# Fitting a Minibinder to a HigB Toxin

An isoleucine sits on a lysine-rich helix, an oily side chain among positive charges. It marks the site on our target, a HigB family toxin from a Bacteroidota type II toxin-antitoxin system.

The target sequence: MIIVNQRLVDEFSFKNASTRRSLATWRKITEEAIWKKKLDVIKSFPNAKMLANNRARFEIIHNKFRLIGQIYYDQKIVEIRFIGTHNEYDKIDPSTV

Our starting minibinder, 84 residues long: QNNWTPEELEKAIEVAEKAFNKARKRAKKLAKKKKDKELDHLVDQSDDDVEDAEKQKDNPQFYYENLELYVEYLEYLIKKVEAQ

Predicted complex (target, then binder):
């Protein structure tokens, strides 16, 4: 997949050094994957939750951090919409970020 | 993606719920037989995600799609574990 808005992840990784290895692993798996449908996303990340409107929530360091991607299956794009702590995620609307 | 009437969608949900419950029970039995803790956890997580999708009051299409996704995923996991 092609990752769009990777800057959000890079900025978060810079501010949260403990996340750097896990975020690098997430990026590698995602860039090496081709997701044609929701099942392919869950095969790549078994703990991912498929959301409405072709969004997915990914867990980083178990449940400590959450990443939201908008998936464009036809273009093979994942657009980063949100990354934050579990508590920050609980304050946002996953469908509108 | 489908042009179902509300009645057709309700029937599709009922069929998908039966398929999901069957796949979930098969996967749970296999996890016990093989002592596979990861499969047991993934079955429980699948059940939780289906329940969360059902609770989204105005989105029965999303609930149906979630049922079908986890039927396909649980069947994939069963085949993968049986091949080990």
């Amino acid at each position: 997949m092609i990752i769009v808005n990777q800057r959000l992840v890079d900025e978060f990784s810079f501010k949260n050094a403990s996340t750097r290895r896990s975020l690098a692993t997430w990026r590698k798996i995602t860039e090496e994957a081709i997701w044609k449908k929701k099942l392919d996303v869950i095969k790549s990340f078994p703990n991912a939750k498929m959301l409405a409107n072709n969004r997915a929530r990914f867990e980083i360091i178990h449940n400590k951090f959450r990443l939201i991607g908008q998936i464009y299956y036809d273009q093979k794009i994942v657009e980063i919409r949100f990354i934050g702590t579990h508590n920050e995620y609980d304050k946002i609307d996953p469908s509108t970020v | 993606q489908n042009n179902w009437t509300p009645e057709e969608l309700e029937k599709a949900i009922e069929v998908a719920e039966k398929a999901f419950n069957k796949a979930r029970k098969r996967a749970k039995k296999l996890a016990k037989k093989k002592k596979d803790k990861e499969l047991d956890h993934l079955v429980d997580q699948s059940d939780d995600d289906v329940e969360d999708a059902e609770k989204q009051k105005d989105n029965p299409q999303f609930y149906y799609e979630n049922l079908e996704l986890y039927v396909e995923y649980l069947e994939y996991l069963i085949k993968k574990v049986e091949a080990q």

The binder's third helix lies against that isoleucine, I42, while its second helix meets a neighboring loop and strand. All structures here are modeled, and their implications for binding are computed estimates that no experiment has checked. Each candidate is made from the best design so far and compared with it.

## 1. N59Y and F62Y

We begin with two tyrosines. They replace the binder's loop residue N59, which grazes target A52, and F62 on helix 3, which rests on target L51 and A52. The pair is predicted to diminish binding and is dropped. Y62 keeps only L51, and the binder shifts, trading several contacts and bringing its D52 near the like charge of target E59. Either edit could be responsible.

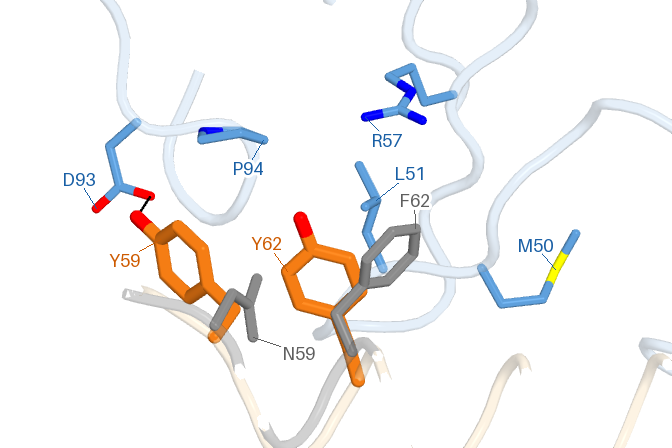
F62Y and N59Y near target M50, L51, R57 and P94, with old side chains gray (overlaid on the new pose), new ones orange and target residues blue. Dashes in these pictures mark polar contacts in a single prediction; the text counts only contacts that most of the models share.

## 2. D49Y

On helix 2, binder D49 only brushes target K49. A tyrosine here is predicted to boost binding greatly, and we keep it. Y49 lies against K49 and hydrogen-bonds to target R57 and the N47 backbone. Tyrosine probably suits this spot because it offers both a ring for lysine's hydrocarbon stem and a hydroxyl for polar partners.

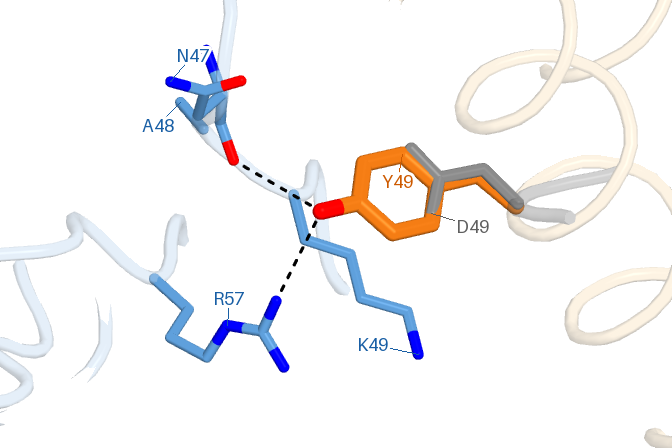
D49Y beside target N47, A48, K49 and R57.

## 3. D47L and E54K

Next, two acids on binder helix 2 change, neither in steady contact with the target. The candidate is superior by the score, so both edits stay. The new residues also make no lasting contact, although binder Y70 now leans on target I42. An indirect effect is plausible, but the contacts do not establish a cause.

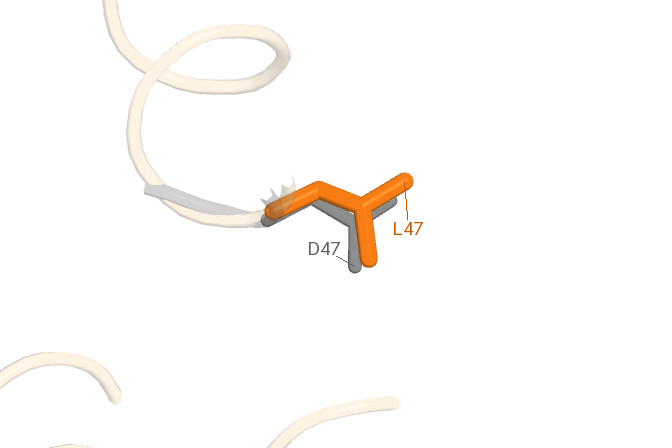
D47L, with no target residue near enough to draw.

## 4. Y49D and Y76N

Binder Y49, which engages target N47, K49 and R57, returns to aspartate, while Y76, lying against target K43, becomes asparagine. The prediction is severe harm, and both tyrosines remain. The binder can no longer be placed reliably. Losing Y49 likely matters, given candidate 2, but Y76's share is unknown.

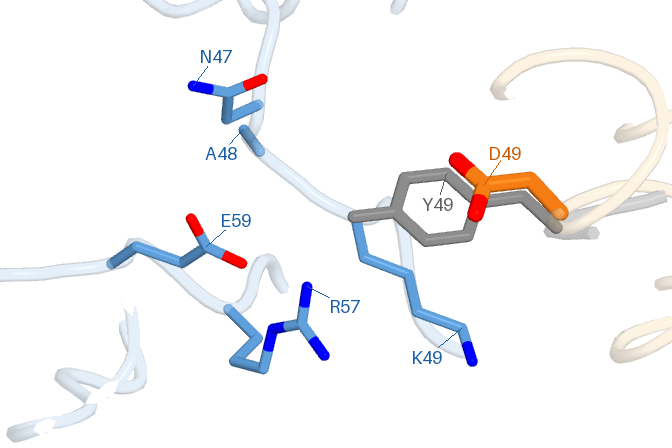
Y49D with target N47, K49, R57 and E59.

## 5. D52Y and L69N

Binder D52 forms a salt bridge with target K49, and L69 nestles among target K38, L39, I42 and M50. Changing them to tyrosine and asparagine is predicted to diminish binding sharply, and we discard both. No trustworthy pose emerges. A polar amide may suit that greasy patch poorly, though the acid is gone too.

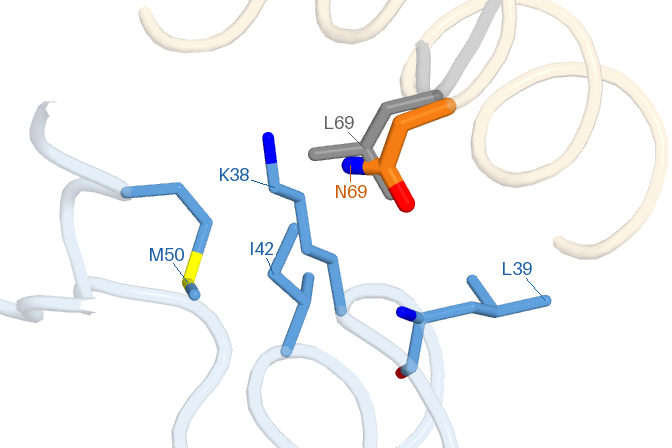
L69N with target K38, L39, I42 and M50.

## 6. N59Q and Y73S

Now binder N59, at the edge of target A52, lengthens, and Y73 on helix 3, covering target L39 and I42, shrinks to serine. This candidate is inferior by the score and is set aside. Q59 still skims A52, but S73 scarcely reaches its partners, and binder E72 loses its salt bridge to target K37. Lost ring packing is the likelier cause.

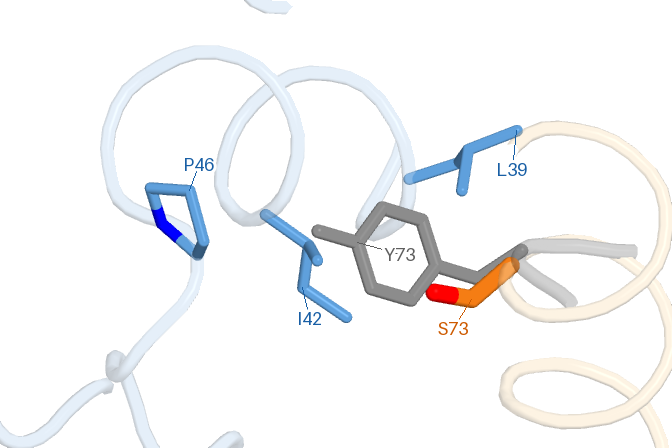
Y73S facing target L39, I42 and P46.

## 7. N66I and Y73F

Binder N66, in light contact with target M50, becomes isoleucine, and Y73, on target L39 and I42, sheds its hydroxyl. Together they are predicted to be helpful, and both go forward. I66 only grazes target K38 and M50, while F73 adds target K43 and P46 to its contacts. A wholly nonpolar ring may settle in better, but we cannot divide the credit.

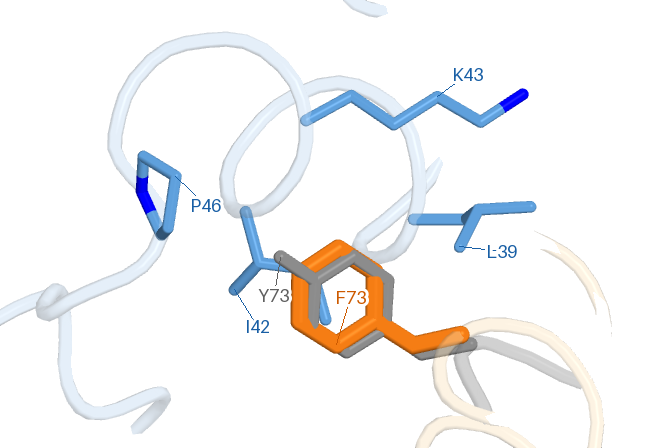
Y73F among target L39, I42, K43 and P46.

## 8. Y70S and F73Y

Suppose binder Y70, on target I42, becomes serine, and F73, spanning target L39, I42, K43 and P46, regains its hydroxyl. The result is far inferior by the score, and neither edit stays. S70 lets go, and Y73 reaches only L39 and I42. Binder helix 2 loses contacts with target P46 and N47, as Y49 switches to the M50 backbone. Packing on one helix may therefore help position the other.

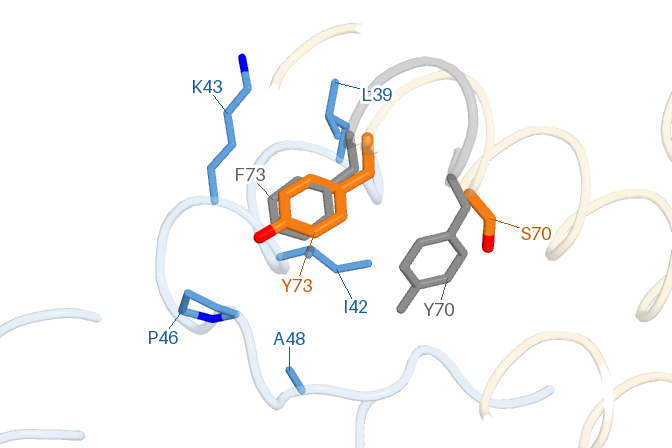
F73Y and Y70S near target L39, I42, K43 and P46.

## 9. Q45L

Binder Q45, on helix 2, hydrogen-bonds to the backbone of target P46. Leucine is predicted to be harmless but brings no gain, so glutamine remains. L45 rests against target N47 instead, and that packing may offset the missing bond.

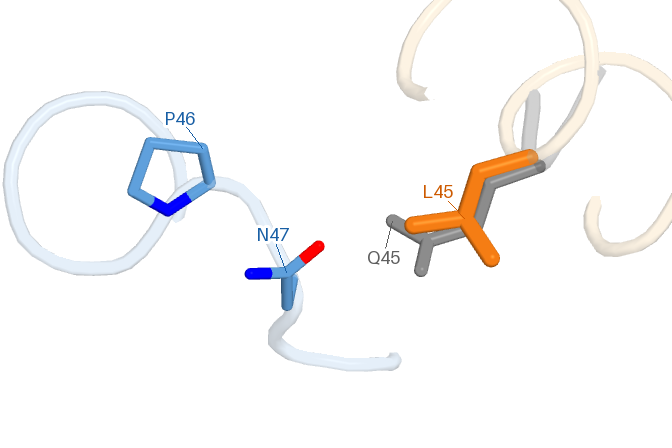
Q45L beside target P46 and N47.

## 10. D52T

Here threonine replaces binder D52, which both lies against target K49 and pairs with its charge. This edit is predicted to diminish binding, and we pass on it. T52 preserves the packing without the salt bridge, suggesting that the charge itself contributes.

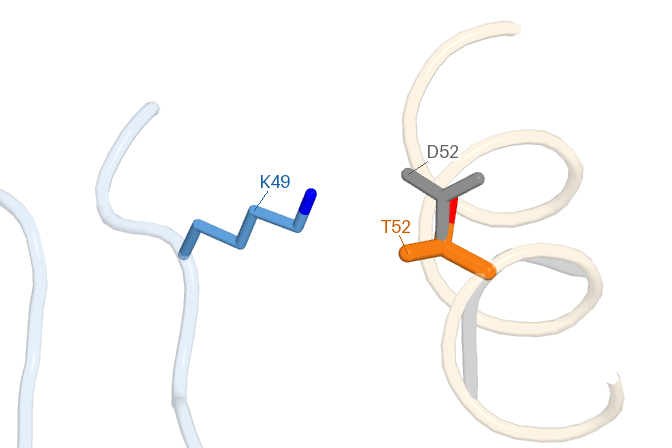
D52T next to target K49.

## 11. F62L

What about leucine for binder F62, the ring on target L51 and A52? By the score it is inferior, so phenylalanine stays. L62 touches A52 alone, and is probably too small to cover both strand residues.

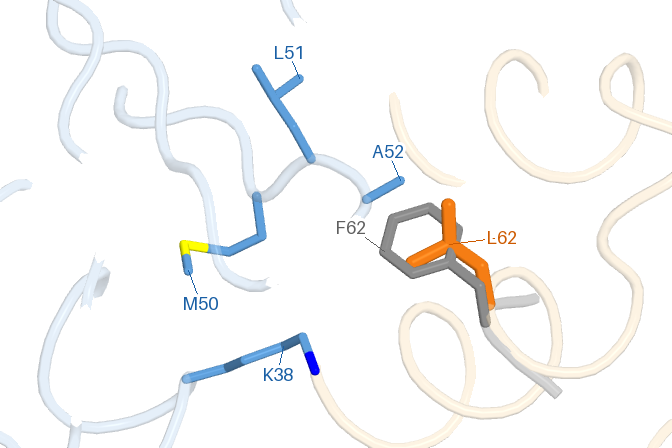
F62L with target K38, M50, L51 and A52.

## 12. E72V and F73R

Binder E72, which pairs with target K37 and touches L39, becomes valine. F73, on the patch around target I42, becomes arginine. We reject the combination, which is predicted to be very harmful. V72 hardly reaches L39, and R73 keeps I42 and bonds to the target P46 backbone, while binder helix 2 loses contacts with that loop. Removing an acid and adding a base likely suits this lysine-rich surface badly.

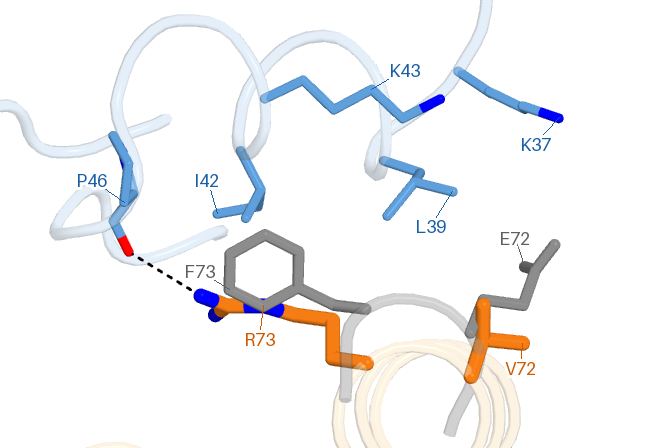
F73R and E72V near target K37, L39, I42, K43 and P46.

## 13. Y49Q and D52E

Both binder partners of target K49 now change: Y49, also bonded to target N47 and R57, and the salt-bridging D52. Predicted binding diminishes steeply, and neither edit is kept. E52 retains the bridge, but Q49 merely rests on K49, and binder Y70 and F73 lose some packing. Glutamine may lack the reach for tyrosine's hydrogen bonds, though the longer acid could also contribute.

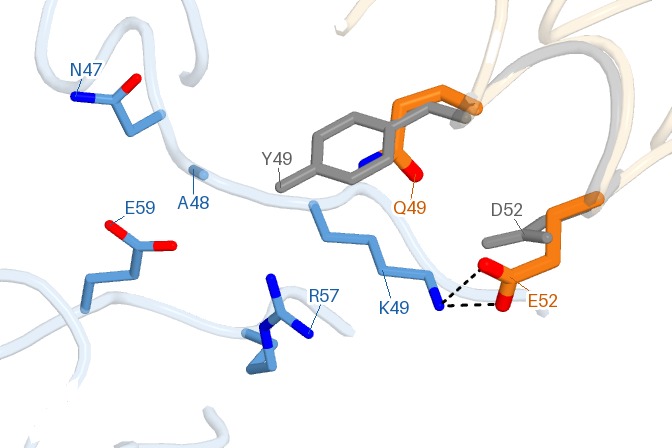
Y49Q and D52E with target N47, K49, R57 and E59.

## 14. N21D and K79E

Acids replace binder N21 on helix 1 and K79 on helix 3, neither of which steadily touches the target. The candidate is about level by the score, so the best design so far stands. The new side chains find no partners either, which probably explains the indifference.

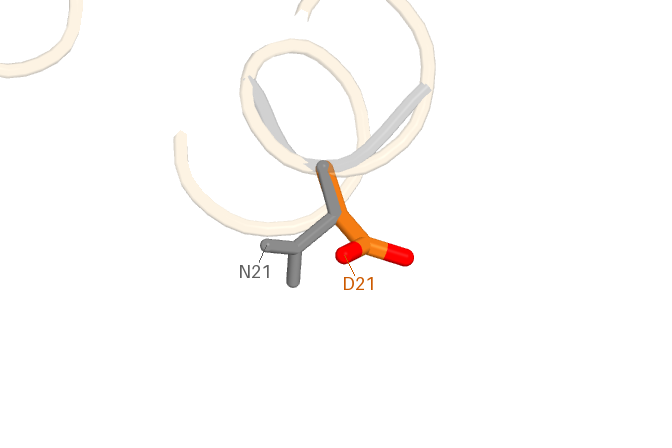
N21D, with no target residue within drawing range.

## 15. Q45I and F73R

Isoleucine replaces binder Q45, bonded to the target P46 backbone, and arginine replaces F73 on target L39, I42, K43 and P46. This pair is predicted to be strongly harmful and is dropped. I45 just brushes P46, R73 again touches I42 and bonds to P46, and binder L42, Y49 and Y70 each lose a contact. The resemblance to candidate 12 points toward arginine, though it is never tested alone.

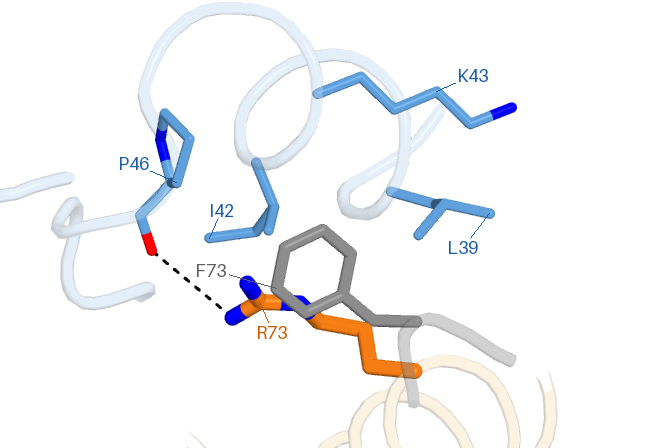
F73R against target L39, I42, K43 and P46.

## 16. Q56A and F62E

Binder loop residue Q56, which skims target A52, becomes alanine, and F62, on target L51 and A52, becomes glutamate. The edits are predicted to diminish binding, and we leave them behind. A56 loses touch, E62 only grazes the strand, and binder E72 parts from target K37. A charged group is probably a poor substitute for a ring on these nonpolar residues.

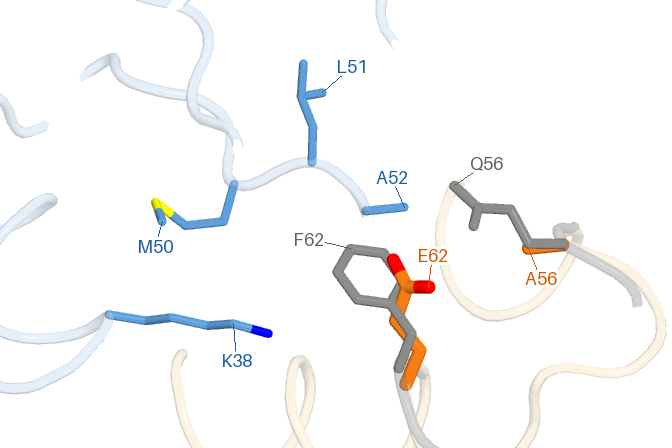
F62E and Q56A near target K38, M50, L51 and A52.

## What this target wants

The overall best is candidate 7, carrying D47L, D49Y, E54K, N66I and Y73F. It is far superior to the start by the score, and its interface is modeled with confidence.

Its sequence: QNNWTPEELEKAIEVAEKAFNKARKRAKKLAKKKKDKELDHLVDQSLDYVEDAKKQKDNPQFYYEILELYVEFLEYLIKKVEAQ

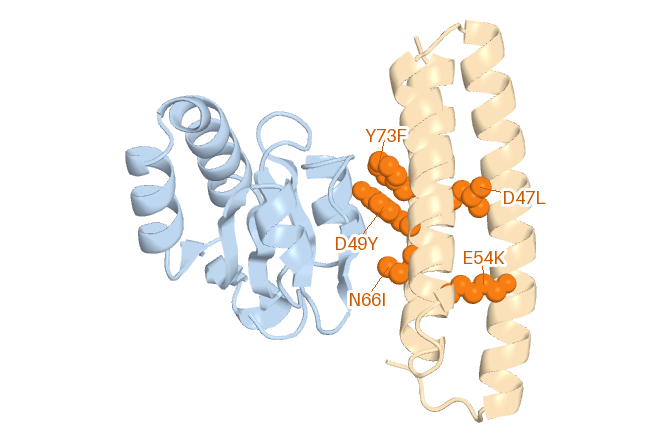
The final complex, with the target pale blue, the binder pale orange and side chains that differ from the start as orange spheres.

On binder helix 3, the predictions favor nonpolar packing: L69 and F73 on the patch around target I42, flanked by Y70 and Y76, with F62 across target L51 and A52. Binder acids E65 and E72 meet target K38 and K37. Of these positions, only 62 is tested alone.

On helix 2, they favor tyrosine at 49, the clearest single gain, for its packing and hydrogen bonds, and aspartate at 52 to pair with target K49. Position 45 accepts glutamine or leucine.

They argue against shrinking the interface rings, putting polar or charged side chains at binder positions 62, 69 and 73, and removing acids that face the target's lysines.